# Side-chain requirements for a minibinder against a DUF4160 domain-containing protein

The site on this DUF4160 domain-containing protein combines nonpolar side chains, charged residues and exposed backbone, spread over a helix, a short strand and the adjoining loops. A binder has to cover the nonpolar surface while compensating the polar groups for the water it displaces.

Target sequence: MSPRWATVGGAGLYFYASEPHQRPHVDVVGPDWNAKIALDTFEVLVSSGKVPPKVIRRTVELLREHQDEAIAAFHATGEHRFPGTLESGENDRD

Starting sequence of the 64-residue minibinder: DLEEEENAVMLKILSIAYSLEAKGESREAFLEKAEEIKEIYKGTPFESTVDEAIEEALESAFGQ

No laboratory measurement is involved: all structures and outcomes are computed.

The starting binder lays its first helix across the site. Binder Glu4 and Asn7 hydrogen-bond to the backbone of target Gly49, while binder Ser15 and Ser19 bond to the backbones of target Val44 and Thr41, respectively. Binder Tyr18, Glu21 and Ala22 face the target helix. Each candidate is compared with the parent sequence, meaning the best design at that point, and all substitutions are in the binder.

## The middle of the first helix and its flanks

If the binder takes on Ser15→Leu, its engagement with the target will likely be severely impaired. The serine rests against target Glu43 and Val44 and hydrogen-bonds to the Val44 backbone. With leucine, no reliable binding arrangement emerges. A larger side chain with no hydroxyl probably fits poorly so close to the target's main chain.

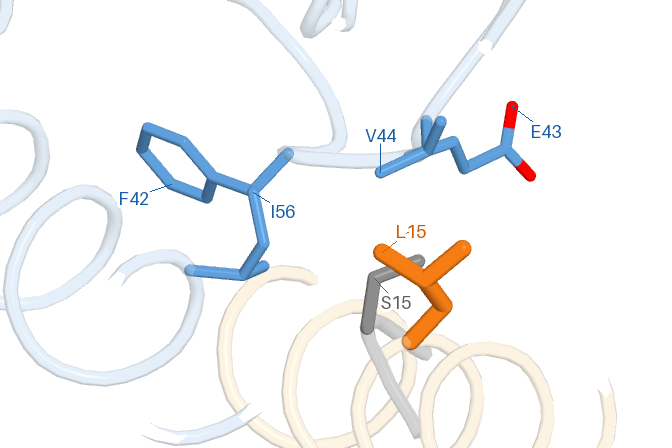
Ser15→Leu near target Phe42, Glu43, Val44 and Ile56, with the old side chain in gray, the new one in orange and target residues in blue. Dashes in these pictures mark polar contacts in a single prediction; some don't hold up in repeat predictions, and the text doesn't count them.

When Tyr18→Trp is applied, binding should weaken. Both rings lie against Ile56, Arg57 and Val60 of the target helix. Binder Glu4 and Asn7 gain contacts with the target's Gly49–Val51 loop, but binder Ile16 and Ser19 lose their packing on target Glu43 and Phe42, and binder Ala22 loses its backbone hydrogen bond to target Arg64. In this sequence, the larger indole may be accommodated at its neighbours' expense.

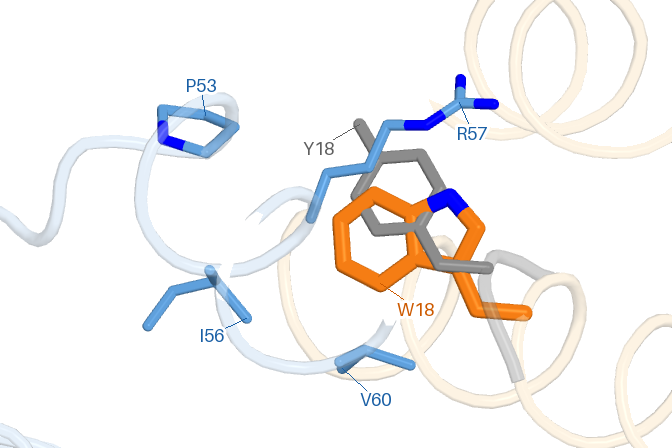
Tyr18→Trp with target Pro53, Ile56, Arg57 and Val60.

Grafting Asn7→Asp and Ser19→Tyr onto the parent sequence is predicted to loosen its grip greatly. Both original residues hydrogen-bond to target backbone, at Gly49 and Thr41, and the candidate cannot be placed with confidence. Aspartate lacks the amide's hydrogen-bond donor, and tyrosine may crowd the loop around target Phe42, but their effects cannot be separated.

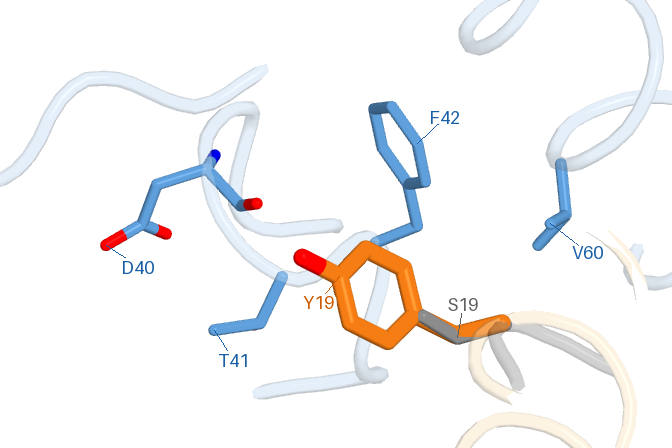
Ser19→Tyr, overlaid on the earlier design's pose, with target Asp40, Thr41, Phe42 and Val60.

Consider Leu14→Tyr, which is expected to hurt binding. Tyrosine meets target Pro53 as leucine does, but the binder shifts. Its Asn7 gains contacts with target Lys50 and Val51, while its Ser15, Ile16 and Tyr18 stop packing against target Val44, Glu43 and Ile56, respectively. The ring may displace the middle of the helix.

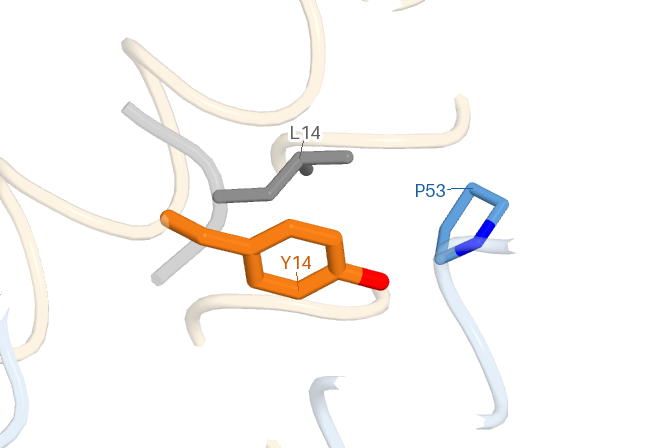
Leu14→Tyr beside target Pro53.

In the Ala22→Met candidate, predicted recognition of the target is poorer. Alanine lies against target Arg64 and hydrogen-bonds to it through its backbone, whereas methionine reaches toward target Thr41 and Phe42. Binder Asn7 again gains loop contacts while binder Ser15, Ile16 and Tyr18 lose packing, suggesting that a long side chain here disturbs the seating of the helix.

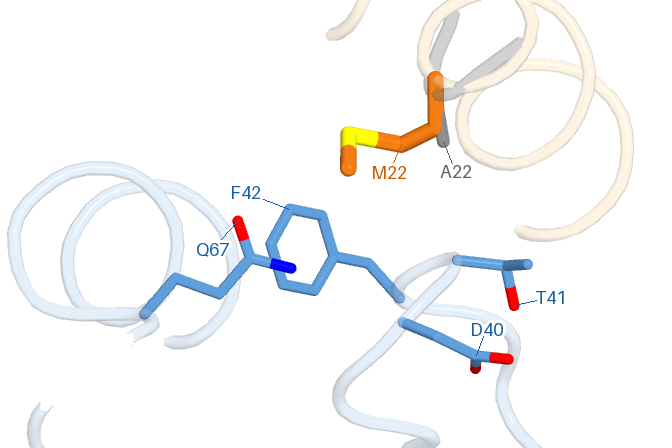
Ala22→Met, with the old binder overlaid on the new pose, near target Asp40, Thr41, Phe42 and Gln67.

The binder receives Ser15→Asn, and the computed outcome is a steep decline in binding. No dependable complex replaces the one in which serine bonds to target Val44. Since asparagine can also form hydrogen bonds, polarity alone appears insufficient at this position.

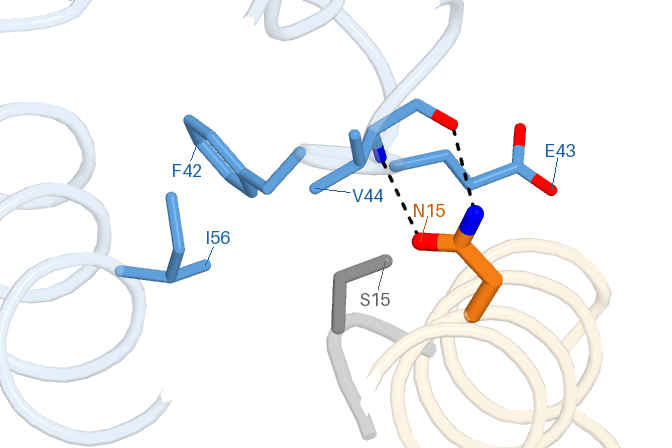
Ser15→Asn with target Phe42, Glu43, Val44 and Ile56.

If Ser15→Ile is introduced, engagement will likely be much weaker. The serine's fit against target Glu43 and Val44 again gives way to an uncertain placement. Isoleucine, leucine and asparagine are all larger than serine, which points to a tight space suited to a small hydroxyl-bearing residue.

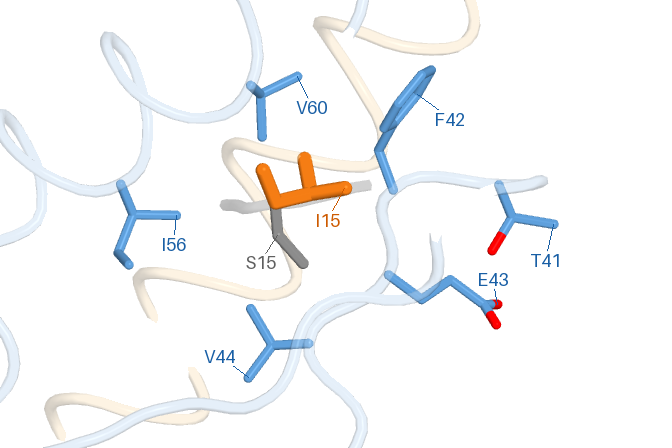
Ser15→Ile with target Thr41 through Val44, Ile56 and Val60.

## The amino-terminal turns and the target strand

When Glu4→Gln is applied, binding should persist essentially unchanged. The hydrogen bond to the backbone of target Gly49 disappears, and glutamine only grazes target Ser47, Ser48 and Gly49. That peripheral bond seems to contribute little, and the parent sequence is kept.

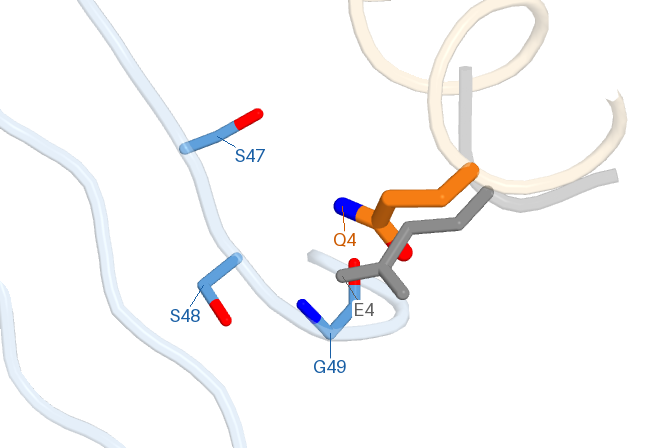
Glu4→Gln beside target Ser47, Ser48 and Gly49.

Placing Glu3→Gln in the parent sequence leaves its predicted grip about the same. Neither residue makes a persistent target contact here, which may be why removing the charge matters little. The substitution is not carried forward.

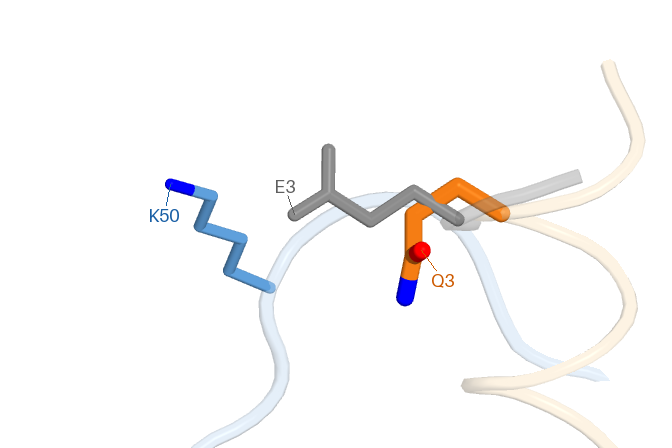
Glu3→Gln with target Lys50.

Take Lys12→Glu, a charge reversal that makes no appreciable difference to modelled binding. Lysine only brushes target Val44, and glutamate has no lasting partner. The binder shifts, gaining contacts from its Asn7 to target Lys50 and Val51 while losing packing at its Leu14, Ser15 and Ile16. Similar rearrangements accompany poorer outcomes above, so the contacts do not explain this neutral result. Lys12 stays.

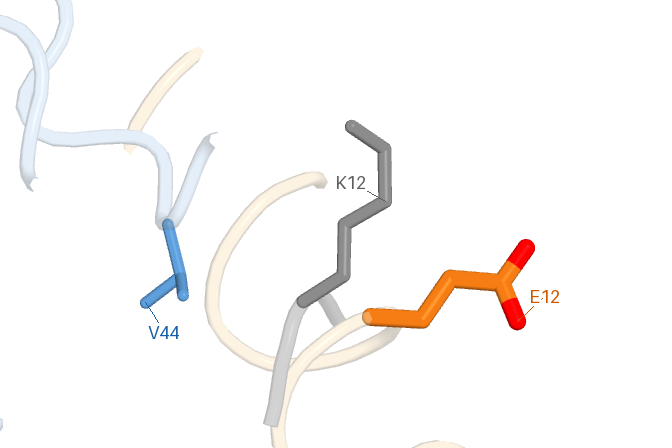
Lys12→Glu beside target Val44.

## The target helix and the loop around Phe42

In the Tyr18→Phe candidate, recognition is predicted to be poorer. The ring keeps target Arg57 and Val60 but loses Ile56, while binder Glu3 picks up a contact with target Lys50. The tyrosine hydroxyl has no identified hydrogen bond to the target, so its value may lie in extending the side chain's reach.

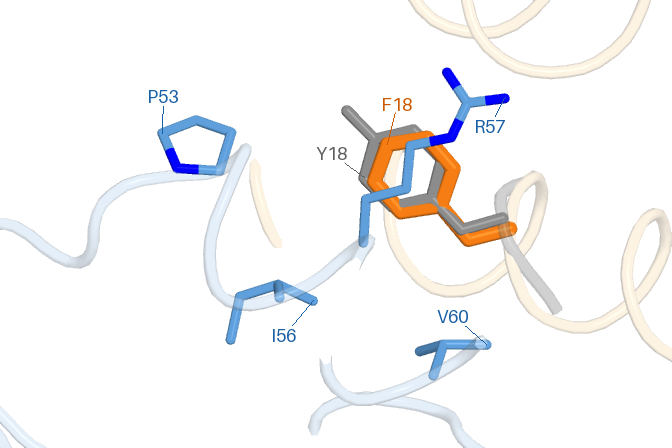
Tyr18→Phe with target Pro53, Ile56, Arg57 and Val60.

The substitution Ser19→Gly is made, and the computed outcome is an improvement in binding. Serine bonds to the backbone of target Thr41 and rests on Phe42, whereas glycine only skims these residues and Val60. New hydrogen bonds run from binder Lys12 and Lys23 to the backbones of target Val44 and Asp40, respectively. Although glycine usually destabilizes a helix, removing the side chain may let this one settle more comfortably against the loop. This candidate becomes the parent sequence.

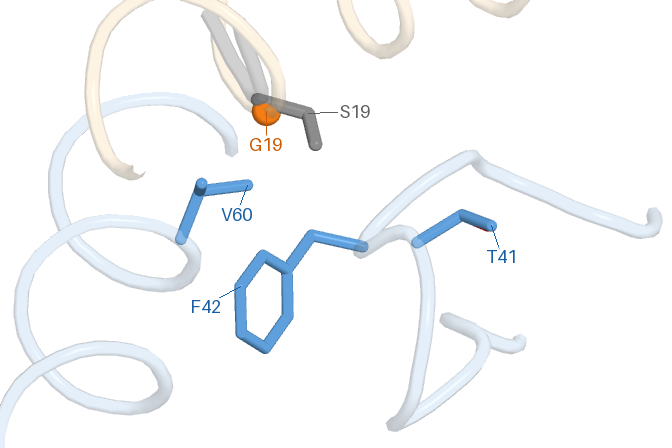
Ser19→Gly with target Thr41, Phe42 and Val60.

If this parent sequence takes on Ala22→Glu, engagement will likely be strongly impaired. Alanine here simply rests against target Arg64. Glutamate adds a salt bridge and a backbone hydrogen bond to that arginine and touches target Phe42, but it also approaches the like-charged target Glu61. Despite loop contacts gained by binder Glu4 and Asn7, binder Lys12 loses its bond to target Val44 and binder Lys23 leaves target Phe42. Repulsion may compound the cost of size suggested by methionine.

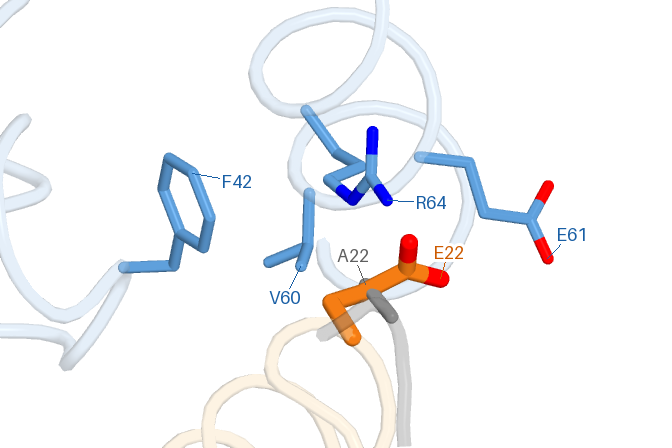
Ala22→Glu among target Phe42, Val60, Glu61 and Arg64.

## The target's Gly49–Val51 loop

When Asn7→His is applied, binding should strengthen. In the current parent sequence, asparagine makes only glancing contact with target Lys50. Histidine lies against that lysine and hydrogen-bonds to the backbone of target Val51, and binder Leu11 gains contact with target Pro53. The imidazole plausibly suits this loop by offering both a flat surface and a hydrogen-bonding nitrogen. His7 joins Gly19 in the parent sequence.

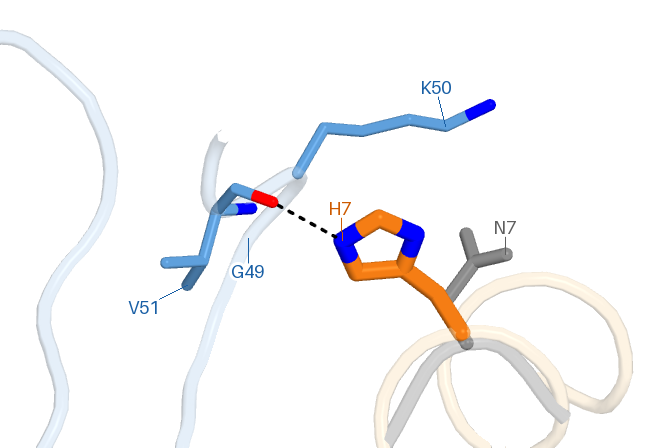
Asn7→His beside target Gly49, Lys50 and Val51.

## The face along the target helix

Grafting Tyr18→Trp and Lys23→Phe onto the parent sequence improves its predicted grip. Tryptophan keeps target Ile56 and Arg57 and exchanges Val60 for Pro53. Phenylalanine gives up the lysine's bond to target Asp40, retains Phe42 and adds Arg64 and Gln67. Binder Ala22 and Ser60 gain hydrogen bonds to target Arg64 and Arg57, respectively, while binder Leu14 leaves target Pro53.

Aromatic rings can cover both nonpolar residues and the flat ends of arginines, which may explain the gain. Trp18 alone is unfavorable in the starting sequence, however, so it may benefit from the other substitutions or merely be offset by Phe23. Neither can be credited separately, and both are carried forward.

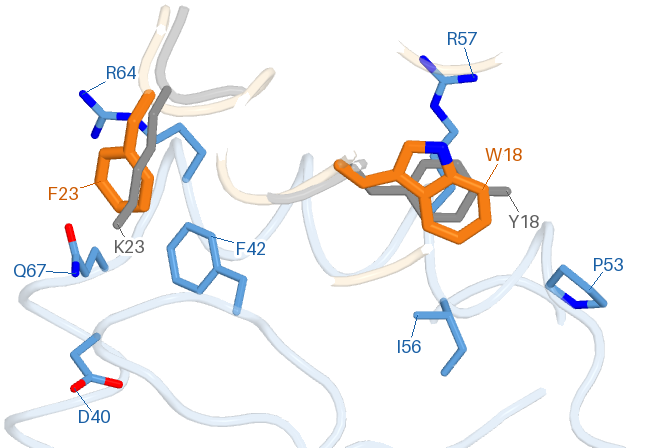
Tyr18→Trp and Lys23→Phe with target Asp40, Phe42, Pro53, Ile56, Arg57, Arg64 and Gln67.

Consider Leu11→Gln together with Glu21→Ile, a pair expected to hurt binding severely. Leucine sits among the nonpolar target residues Val44, Val51, Pro53 and Ile56, and glutamate forms a salt bridge with target Arg57. The candidate has no well-defined bound position. The cause could be a polar amide in the hydrophobic patch, the lost charge pair, or both.

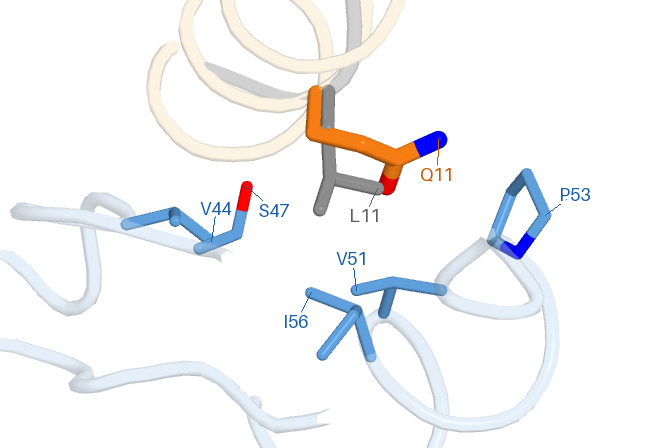
Leu11→Gln, overlaid on the earlier design's pose, with target Val44, Ser47, Val51, Pro53 and Ile56.

In the candidate carrying Ser15→Lys and Trp18→Leu, predicted recognition is far poorer. It lacks both the hydroxyl beside target Val44 and the indole spanning target Pro53, Ile56 and Arg57, and it yields no credible complex. The result agrees with the other enlargements of Ser15, although the loss of the ring may also contribute.

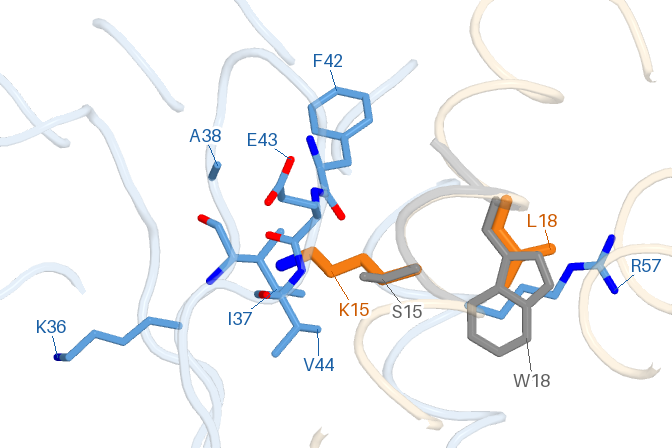
Ser15→Lys and Trp18→Leu, overlaid on the earlier design's pose, with target residues including Phe42, Glu43, Val44 and Arg57.

## The interface as a whole

The best design carries Asn7→His, Tyr18→Trp, Ser19→Gly and Lys23→Phe. Its interface is modelled with confidence, and its predicted binding is far better than that of the starting sequence.

Final sequence: DLEEEEHAVMLKILSIAWGLEAFGESREAFLEKAEEIKEIYKGTPFESTVDEAIEEALESAFGQ

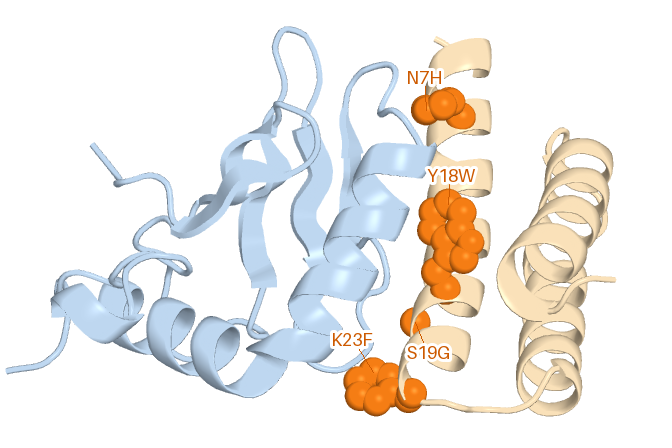
The final complex, with the target in pale blue, the binder in pale orange and side chains that differ from the start as orange spheres.

The predictions favor a binder helix that keeps small residues where it passes close to the target: serine at position 15 to bond with the backbone of target Val44, glycine at 19 and alanine at 22. They favor histidine at 7 against target Lys50 and Val51 and, in that setting, tryptophan at 18 paired with phenylalanine at 23. A nonpolar leucine at 11 and a glutamate at 21 opposite target Arg57 appear worth keeping, though they are only tested together. Binder positions 3, 4 and 12 tolerate the substitutions tried in the starting sequence, but all contact the target in the final design.

The predictions disfavor enlarging binder positions 15 or 22, and especially any larger residue tried at 15 or an acid at 22 near target Glu61. They also disfavor tyrosine at 14 and phenylalanine at 18. Across these candidates, new contacts at the edge of the site do not reliably make up for disturbing the middle of the helix.